Side-chain substitutions in a minibinder against a DUF3786 protein

The site on this DUF3786 domain-containing protein from Bacillota poses a mixed chemical problem. Aromatic rings lie between basic helical side chains and an acidic loop, so a binder must cover nonpolar surface while accommodating both kinds of charge. The binding effects and structures described here are computed and would need confirmation by experiment.

Target sequence: MIPEYAKNSKEDIPFGQYMEQYQQMDPMECASRTGLPFDEETQCFRMRMLQKEYLISWPELIVTRADAQDETYAVLAEETPAKILALRFLLHGVSSQSTGNFLTYREVPSGEVYFRQFSGRCLSRLAYGFGFKPEKLAAAFEQLGAKKLSHGDVSYELEIINNYFVRFILWTGDEEFPPSTQMLFSDNFPLSFTPEDMAVVGDISINTLKKM

Starting binder, 70 residues: MREIAEEIVERIANGEDAEAIARFLEELVEENPDLSLKEAYELFGEVNDAYYESENDEELFEMLDEIINQ

This is the structural model for those sequences.
Amino acid sequence: MIPEYAKNSKEDIPFGQYMEQYQQMDPMECASRTGLPFDEETQCFRMRMLQKEYLISWPELIVTRADAQDETYAVLAEETPAKILALRFLLHGVSSQSTGNFLTYREVPSGEVYFRQFSGRCLSRLAYGFGFKPEKLAAAFEQLGAKKLSHGDVSYELEIINNYFVRFILWTGDEEFPPSTQMLFSDNFPLSFTPEDMAVVGDISINTLKKM
Amino acid sequence: MREIAEEIVERIANGEDAEAIARFLEELVEENPDLSLKEAYELFGEVNDAYYESENDEELFEMLDEIINQ
Repeated sequence: MIPEYAKNSKEDIPFGQYMEQYQQMDPMECASRTGLPFDEETQCFRMRMLQKEYLISWPELIVTRADAQDETYAVLAEETPAKILALRFLLHGVSSQSTGNFLTYREVPSGEVYFRQFSGRCLSRLAYGFGFKPEKLAAAFEQLGAKKLSHGDVSYELEIINNYFVRFILWTGDEEFPPSTQMLFSDNFPLSFTPEDMAVVGDISINTLKKM
Repeated sequence: MREIAEEIVERIANGEDAEAIARFLEELVEENPDLSLKEAYELFGEVNDAYYESENDEELFEMLDEIINQ
């Protein structure tokens, strides 16, 4: 039975459950497992998300931008799905380095089961949202400080959370052909992220890019 | 224009793949000489974006109204 991809959000229930676990965890064990710095005096983790650095308090989950002068969209402070992704990483994620190889969503374990939703939710949304305005997409990635690549019409590599990277590739559309995109995940992604987490990565990335 | 946007939503919600939706958009353009394929793709992009951004049907309908009424 394929999971329901209903329009209605289920975020309130999962968020509360993750917050209970977060409040009860050992922050020093978390820091060791994830590789994230934890400052015992301030009780804050330091985490990067979408190229930007955040301070995350334990046990309250108060999120602030590490650079107070950065006025760009603060996705981790603004979006519950980003907070859930961060919480899941703090609870279950691991420090890991990619081998330098990248995977499609379908190549990730169980990725095929969820691909239809990922395709509409992430690939099509990105393709049709930017496919006729590639300069807007490029400018958004540059403002995030993403690494420019040479694939397709627009391509960039974005750090999602510390040492986990996604490559975004756009081929623009024209009068004959629709635009298309690809998202490639660094090969360490399955160590800390499920296919559903990877769809959330797409969601928060697209939302951030649209607000830049 | 509202009927077109609502049909796009219905197709997304029913799990139609991108190929099926692309065929629908191509037919739409053939039936509407003042609508280009690029404009049809842009409409699909706006509606698809609204579908996945909205948290409930009420918000989705509000976003569709904005798309239609510009």

The binder initially docks mainly through its third helix. Its Y41 lies against target Y128, F132, F177 and P178, while its D49 and E53 pair with target R125 and K210. All substitutions are in the binder, and each variant is made from and compared with the template, the best design so far.

The variant with Y41→K, G45→H and E55→L is a poorer predicted binder. It cannot be placed reliably on the target, so its contacts are unknown. Lysine probably substitutes badly for a ring lying among nonpolar groups, although histidine could also crowd target Y128, which G45 only grazes.

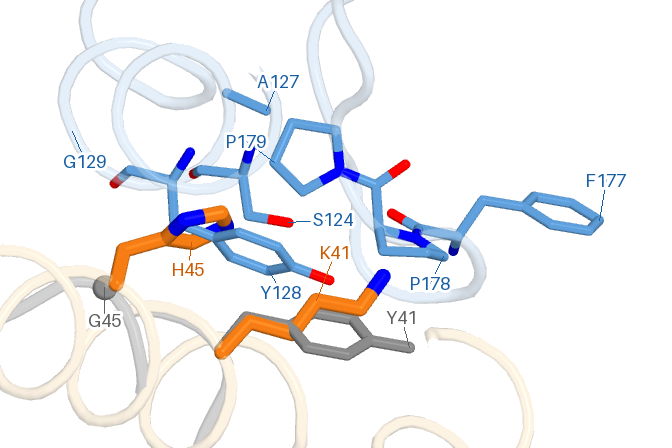
Y41→K and G45→H are overlaid on the earlier pose near target Y128, F177 and P178, with old side chains gray, new ones orange and target residues blue. In every panel, a dashed line is a polar contact in that particular model; the description keeps to bonds found in a majority of the models.

With E42→S and D57→T, computed binding is essentially unchanged. The shorter serine gives up the contact E42 makes with target F132, and position 57 moves from brushing target K7 to brushing I2 and P3. Other binder residues also pick up I2 and P3, possibly offsetting the loss. The template is retained.

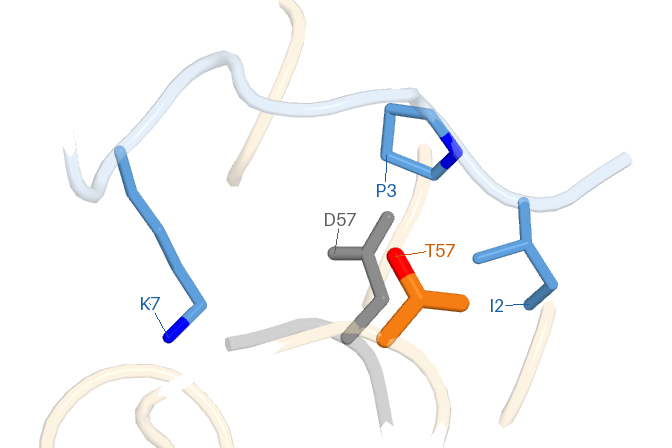
D57→T is shown with target I2, P3 and K7.

Combining K38→R and N48→Q gives a much better predicted binder, which becomes the template. Position 38, in the third helix, rests on target F132 before and after. N48 hydrogen-bonds to the backbone of target G120, whereas the longer glutamine bonds to both the backbone and side chain of S124 and lies against R125. Binder Y52 also reaches R125, although E53 loses its salt bridge there and Y41 loses target F177. Glutamine's reach and arginine's flat guanidinium, well suited to an aromatic ring, may both contribute.

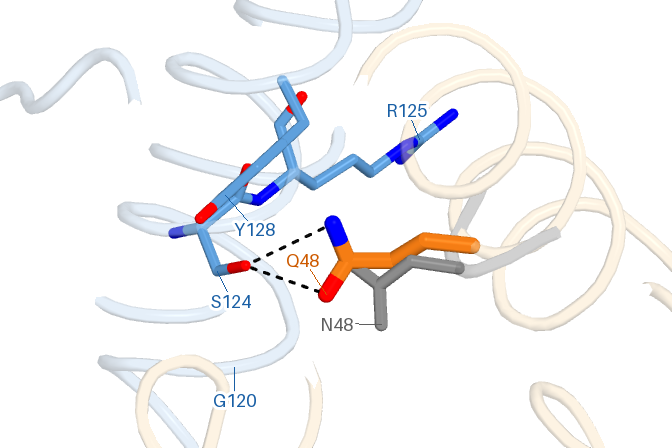
N48→Q is shown with target G120, S124, R125 and Y128.

A22→L with F44→H is predicted to destabilize the complex severely. No dependable docking emerges. In the template, F44 lies against target Y128 and A22, in the second helix, just reaches it. A more polar ring at 44 or excess bulk at 22 could spoil this fit.

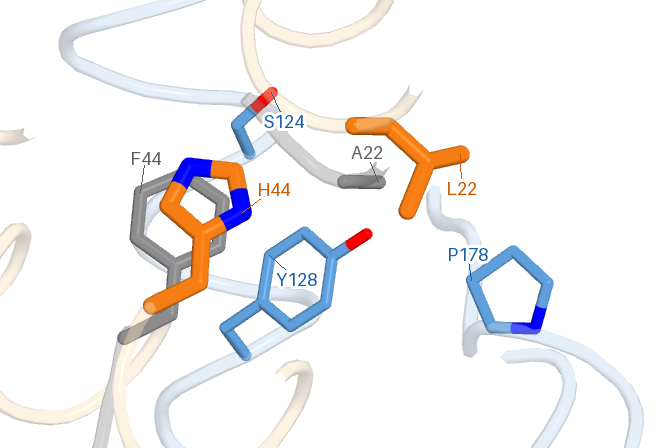
F44→H and A22→L are shown with target S124, Y128 and P178.

After V9→M and G45→P, the modelled interface deteriorates sharply. Both new side chains make fuller contact than their predecessors, methionine with target I2 and proline with Y128. However, the binder shifts, separating its G15, R38 and Y41 from target R116, F132 and P178, respectively. Proline lacks the backbone NH needed within a helix and may distort the main binding helix.

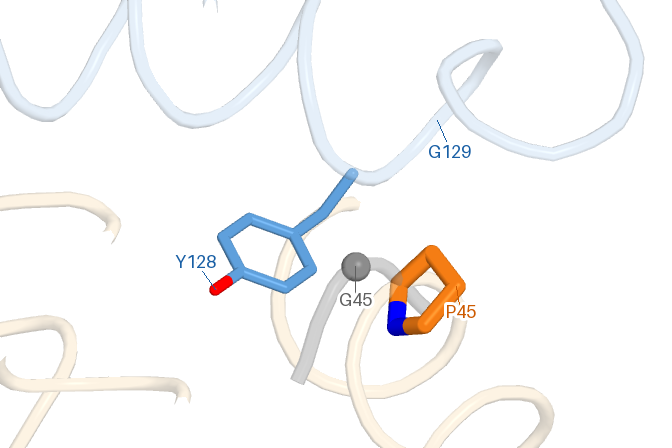
G45→P is shown with target Y128 and G129.

D17→E and F61→V leave predicted binding about level. The longer acid in the binder's loop settles against target R116, which aspartate scarcely reaches, and position 61 in the fourth helix trades target I2 for Y5. These peripheral changes appear minor or mutually cancelling, and neither is kept.

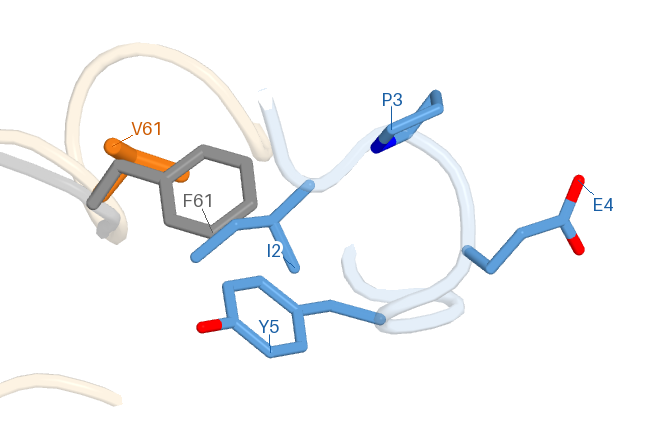
F61→V is shown with target I2, P3, E4 and Y5.

Computed binding goes up with G15→H and A22→V. Histidine preserves the loop's backbone hydrogen bond to target R116 and adds a side chain against R116 and Q117. Valine replaces a glancing contact with target Y128 by packing against P178. Binder R38 also gains a salt bridge to target E175, and Y41 a hydrogen bond to the E176 backbone. Both substitutions plausibly fill space at the interface's edges, and both enter the template.

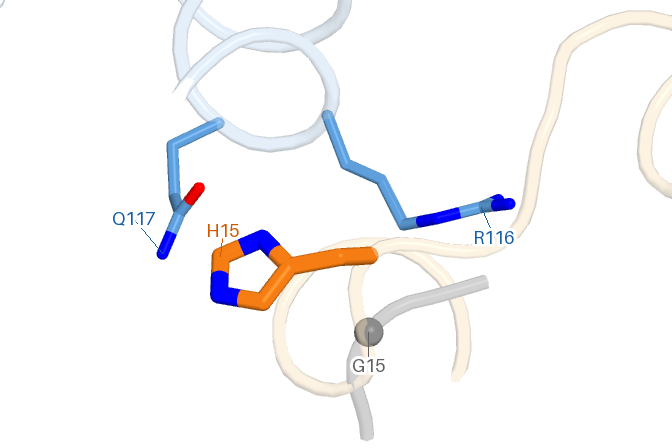
G15→H is shown with target R116 and Q117.

Predicted binding is weaker with E10→N, Y41→L and E53→T. Leucine retains target Y128 and F132 but lacks tyrosine's reach to E176, F177 and P178. Threonine cannot form the salt bridges that E53 makes with target R125 and K210 in the current template, and the binder shifts. Position 10 has no consistent contact either way, so the smaller side chain at 41 and the lost charge are the likelier causes.

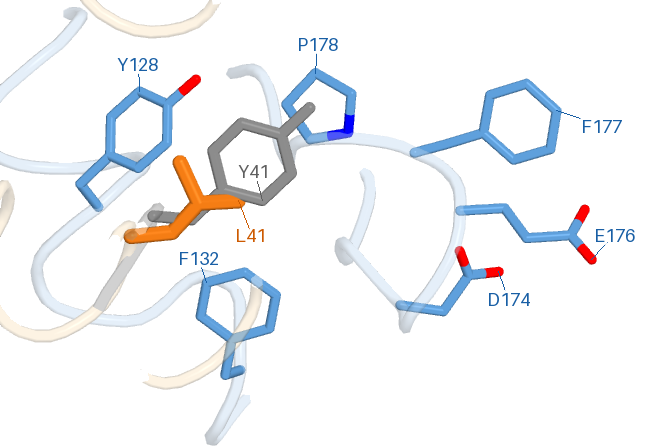
Y41→L is shown with target Y128, F132, F177 and P178.

Together, Y41→W, E53→D and F61→W are predicted to stabilize the complex, and all three join the template. W41 covers target Y128, F132, F177 and P178 and packs against E176 in place of tyrosine's hydrogen bond. D53 keeps both salt bridges, while W61 loses the slight contact of F61 with target Y5. Binder Q48 gains a bond to the target R125 backbone, though R38 releases E175. The broader ring at 41 is a plausible source of the gain, but it is not tested alone.

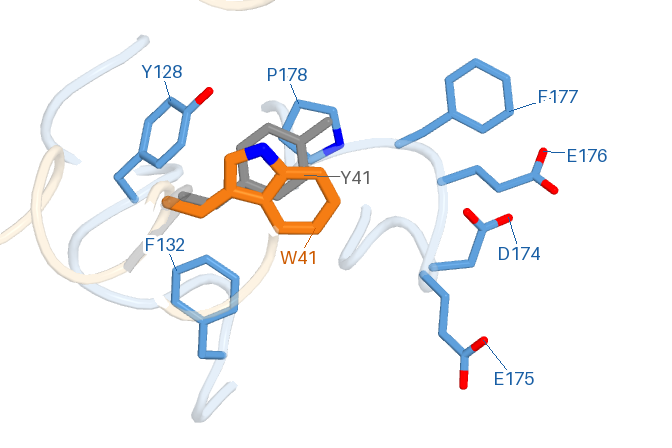
Y41→W is shown with target Y128, F132 and loop residues D174 to P178.

R11→H with R38→K yields a much poorer predicted binder. Position 11, in the first helix, stays clear of the target, and lysine touches target F132 as arginine does. The contacts therefore do not explain the drop. Guanidinium may suit the ring better than an amine, though an indirect effect of H11 remains possible.

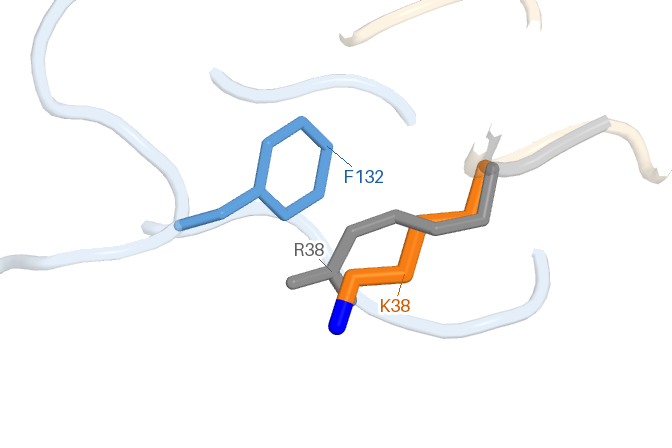
R38→K is shown with target F132.

Computed binding goes down steeply for R38→K, W41→Y and F44→Y. K38 touches target F132 and now E175, Y44 stays on Y128, and Y41 loses tryptophan's contact with E176. The size of the decline is not evident from these changes, although lysine at 38 again accompanies a large loss.

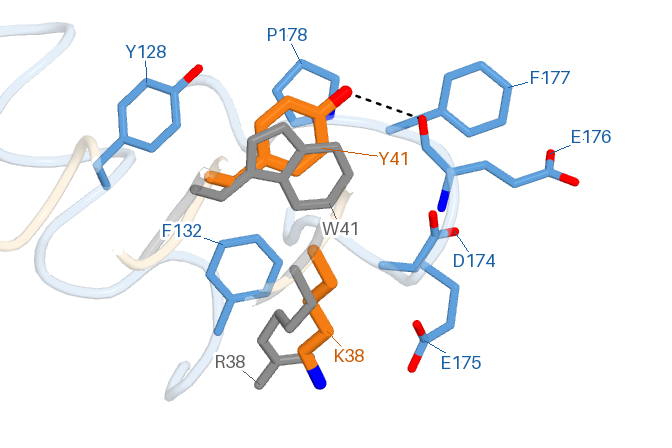
W41→Y and R38→K are shown with target Y128, F132, E175 and E176.

The modelled interface deteriorates with W41→Y, F44→Y and E66→A. Position 41 again loses target E176, position 44 remains on Y128, and position 66 has no regular partner before or after. Binder R38 forms a salt bridge with target E175. The milder decline here is consistent with a preference for arginine over lysine at 38.

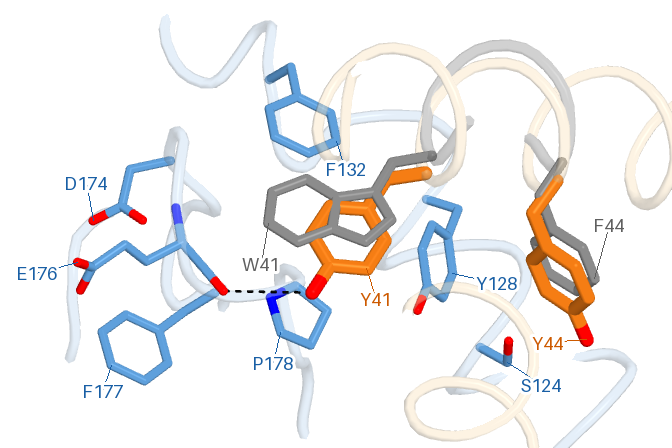
W41→Y and F44→Y are shown with target Y128, F132, E176 and P178.

F44→Y paired with D57→E is predicted to destabilize the complex substantially. Y44 still meets target Y128, while E57 reaches Y5, where aspartate has no steady partner. Binder Y51 and S54 also engage Y5, so added contacts evidently need not help. The new hydroxyl may fit poorly, or the pull toward Y5 may be unfavorable.

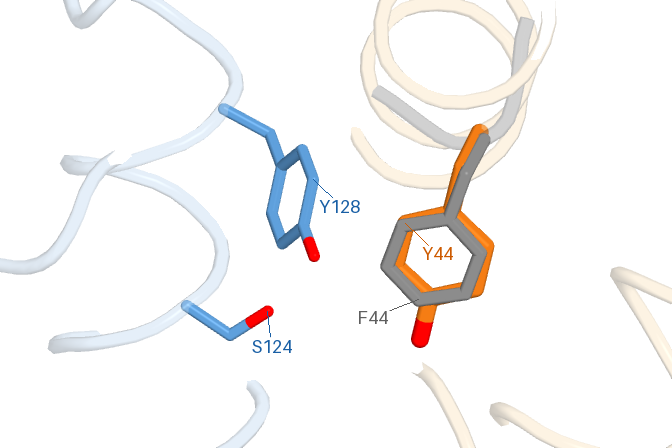
F44→Y is shown with target S124 and Y128.

With only W41→Y and F44→Y, predicted binding is weaker. Both rings keep their partners, apart from the lost contact between position 41 and target E176. The similar result with E66→A included suggests that this surface substitution matters little, but the effects of the two rings remain unseparated.

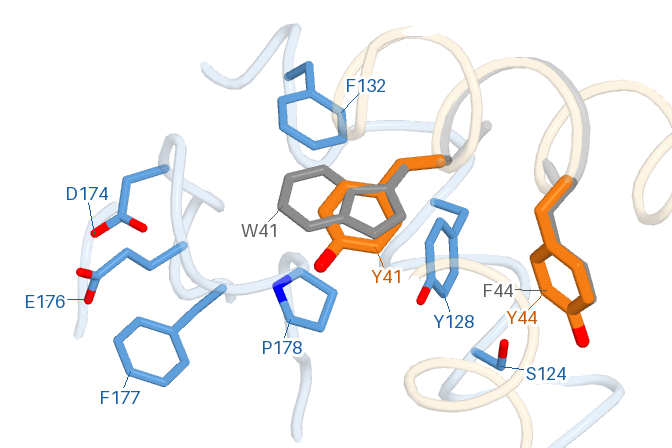
W41→Y and F44→Y are shown with target S124, Y128, F132 and E176.

R38→M and L60→R lower computed binding. Methionine extends arginine's contact with target F132 to D174 and E175, while position 60 remains off the interface. Binder W41 exchanges packing on target E176 for a hydrogen bond to the D174 backbone. A neutral side chain may be less suitable beside this acidic loop, although the added charge at 60 could also matter.

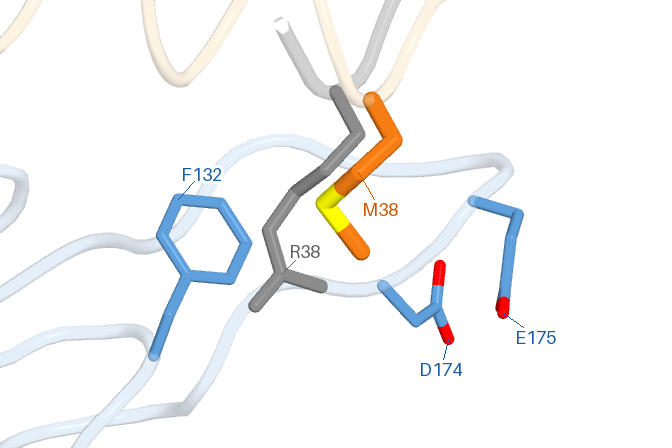
R38→M is shown with target F132, D174 and E175.

The combination R38→Y, E42→K and D53→A is a poorer predicted binder. Y38 spreads from target F132 onto D174 and E175, and K42 keeps glutamate's contact with F132, but alanine abandons the salt bridges to R125 and K210. The binder shifts, and its H15 and Q48 lose hydrogen bonds to target R116 and S124. As with T53, removing the acid coincides with displacement, suggesting an anchoring role.

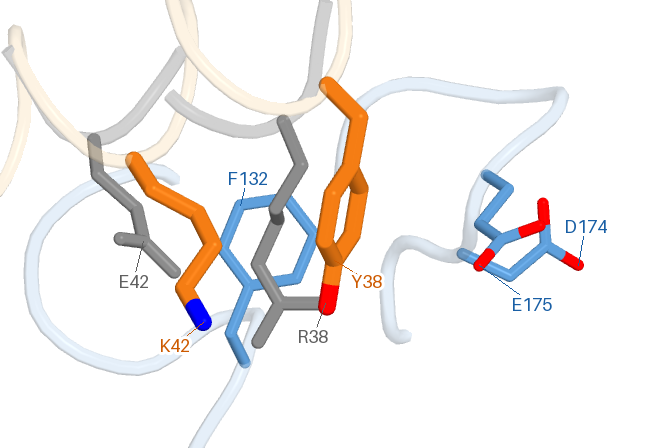
R38→Y and E42→K are shown with target F132, D174 and E175.

The best design overall carries G15→H, A22→V, K38→R, Y41→W, N48→Q, E53→D and F61→W. It is a much better predicted binder than the starting design, and its interface is modelled with confidence.

Final binder: MREIAEEIVERIANHEDAEAIVRFLEELVEENPDLSLREAWELFGEVQDAYYDSENDEELWEMLDEIINQ

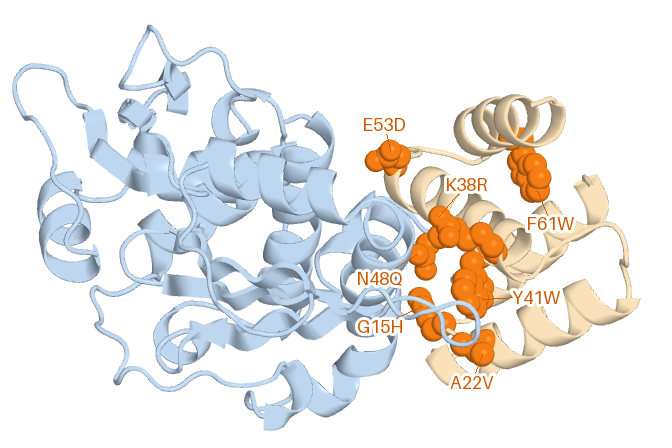
The final complex shows the target in pale blue, the binder in pale orange and the side chains that differ from the start as orange spheres.

For this target, the predictions favor an interface centred on the binder's third helix. Position 41 suits a large aromatic, preferably tryptophan, spanning target Y128, F132, F177 and P178, supported by phenylalanine at 44 on Y128 and arginine at 38 on F132. Glutamine at 48 supplies hydrogen bonds to target S124 and R125, tyrosine at 52 covers G120, R121 and R125, and acids at 49 and 53 pair with R125 and K210. At the edges, histidine at 15 meets target R116 and Q117, and valine at 22 meets P178.

The predictions disfavor smaller side chains at 41, more polar rings at 44, proline or histidine at 45, replacement of R38 and loss of the acid at 53. Extra contacts near the target's N-terminus bring no evident benefit. Because every variant combines substitutions, these preferences for individual positions remain inferences.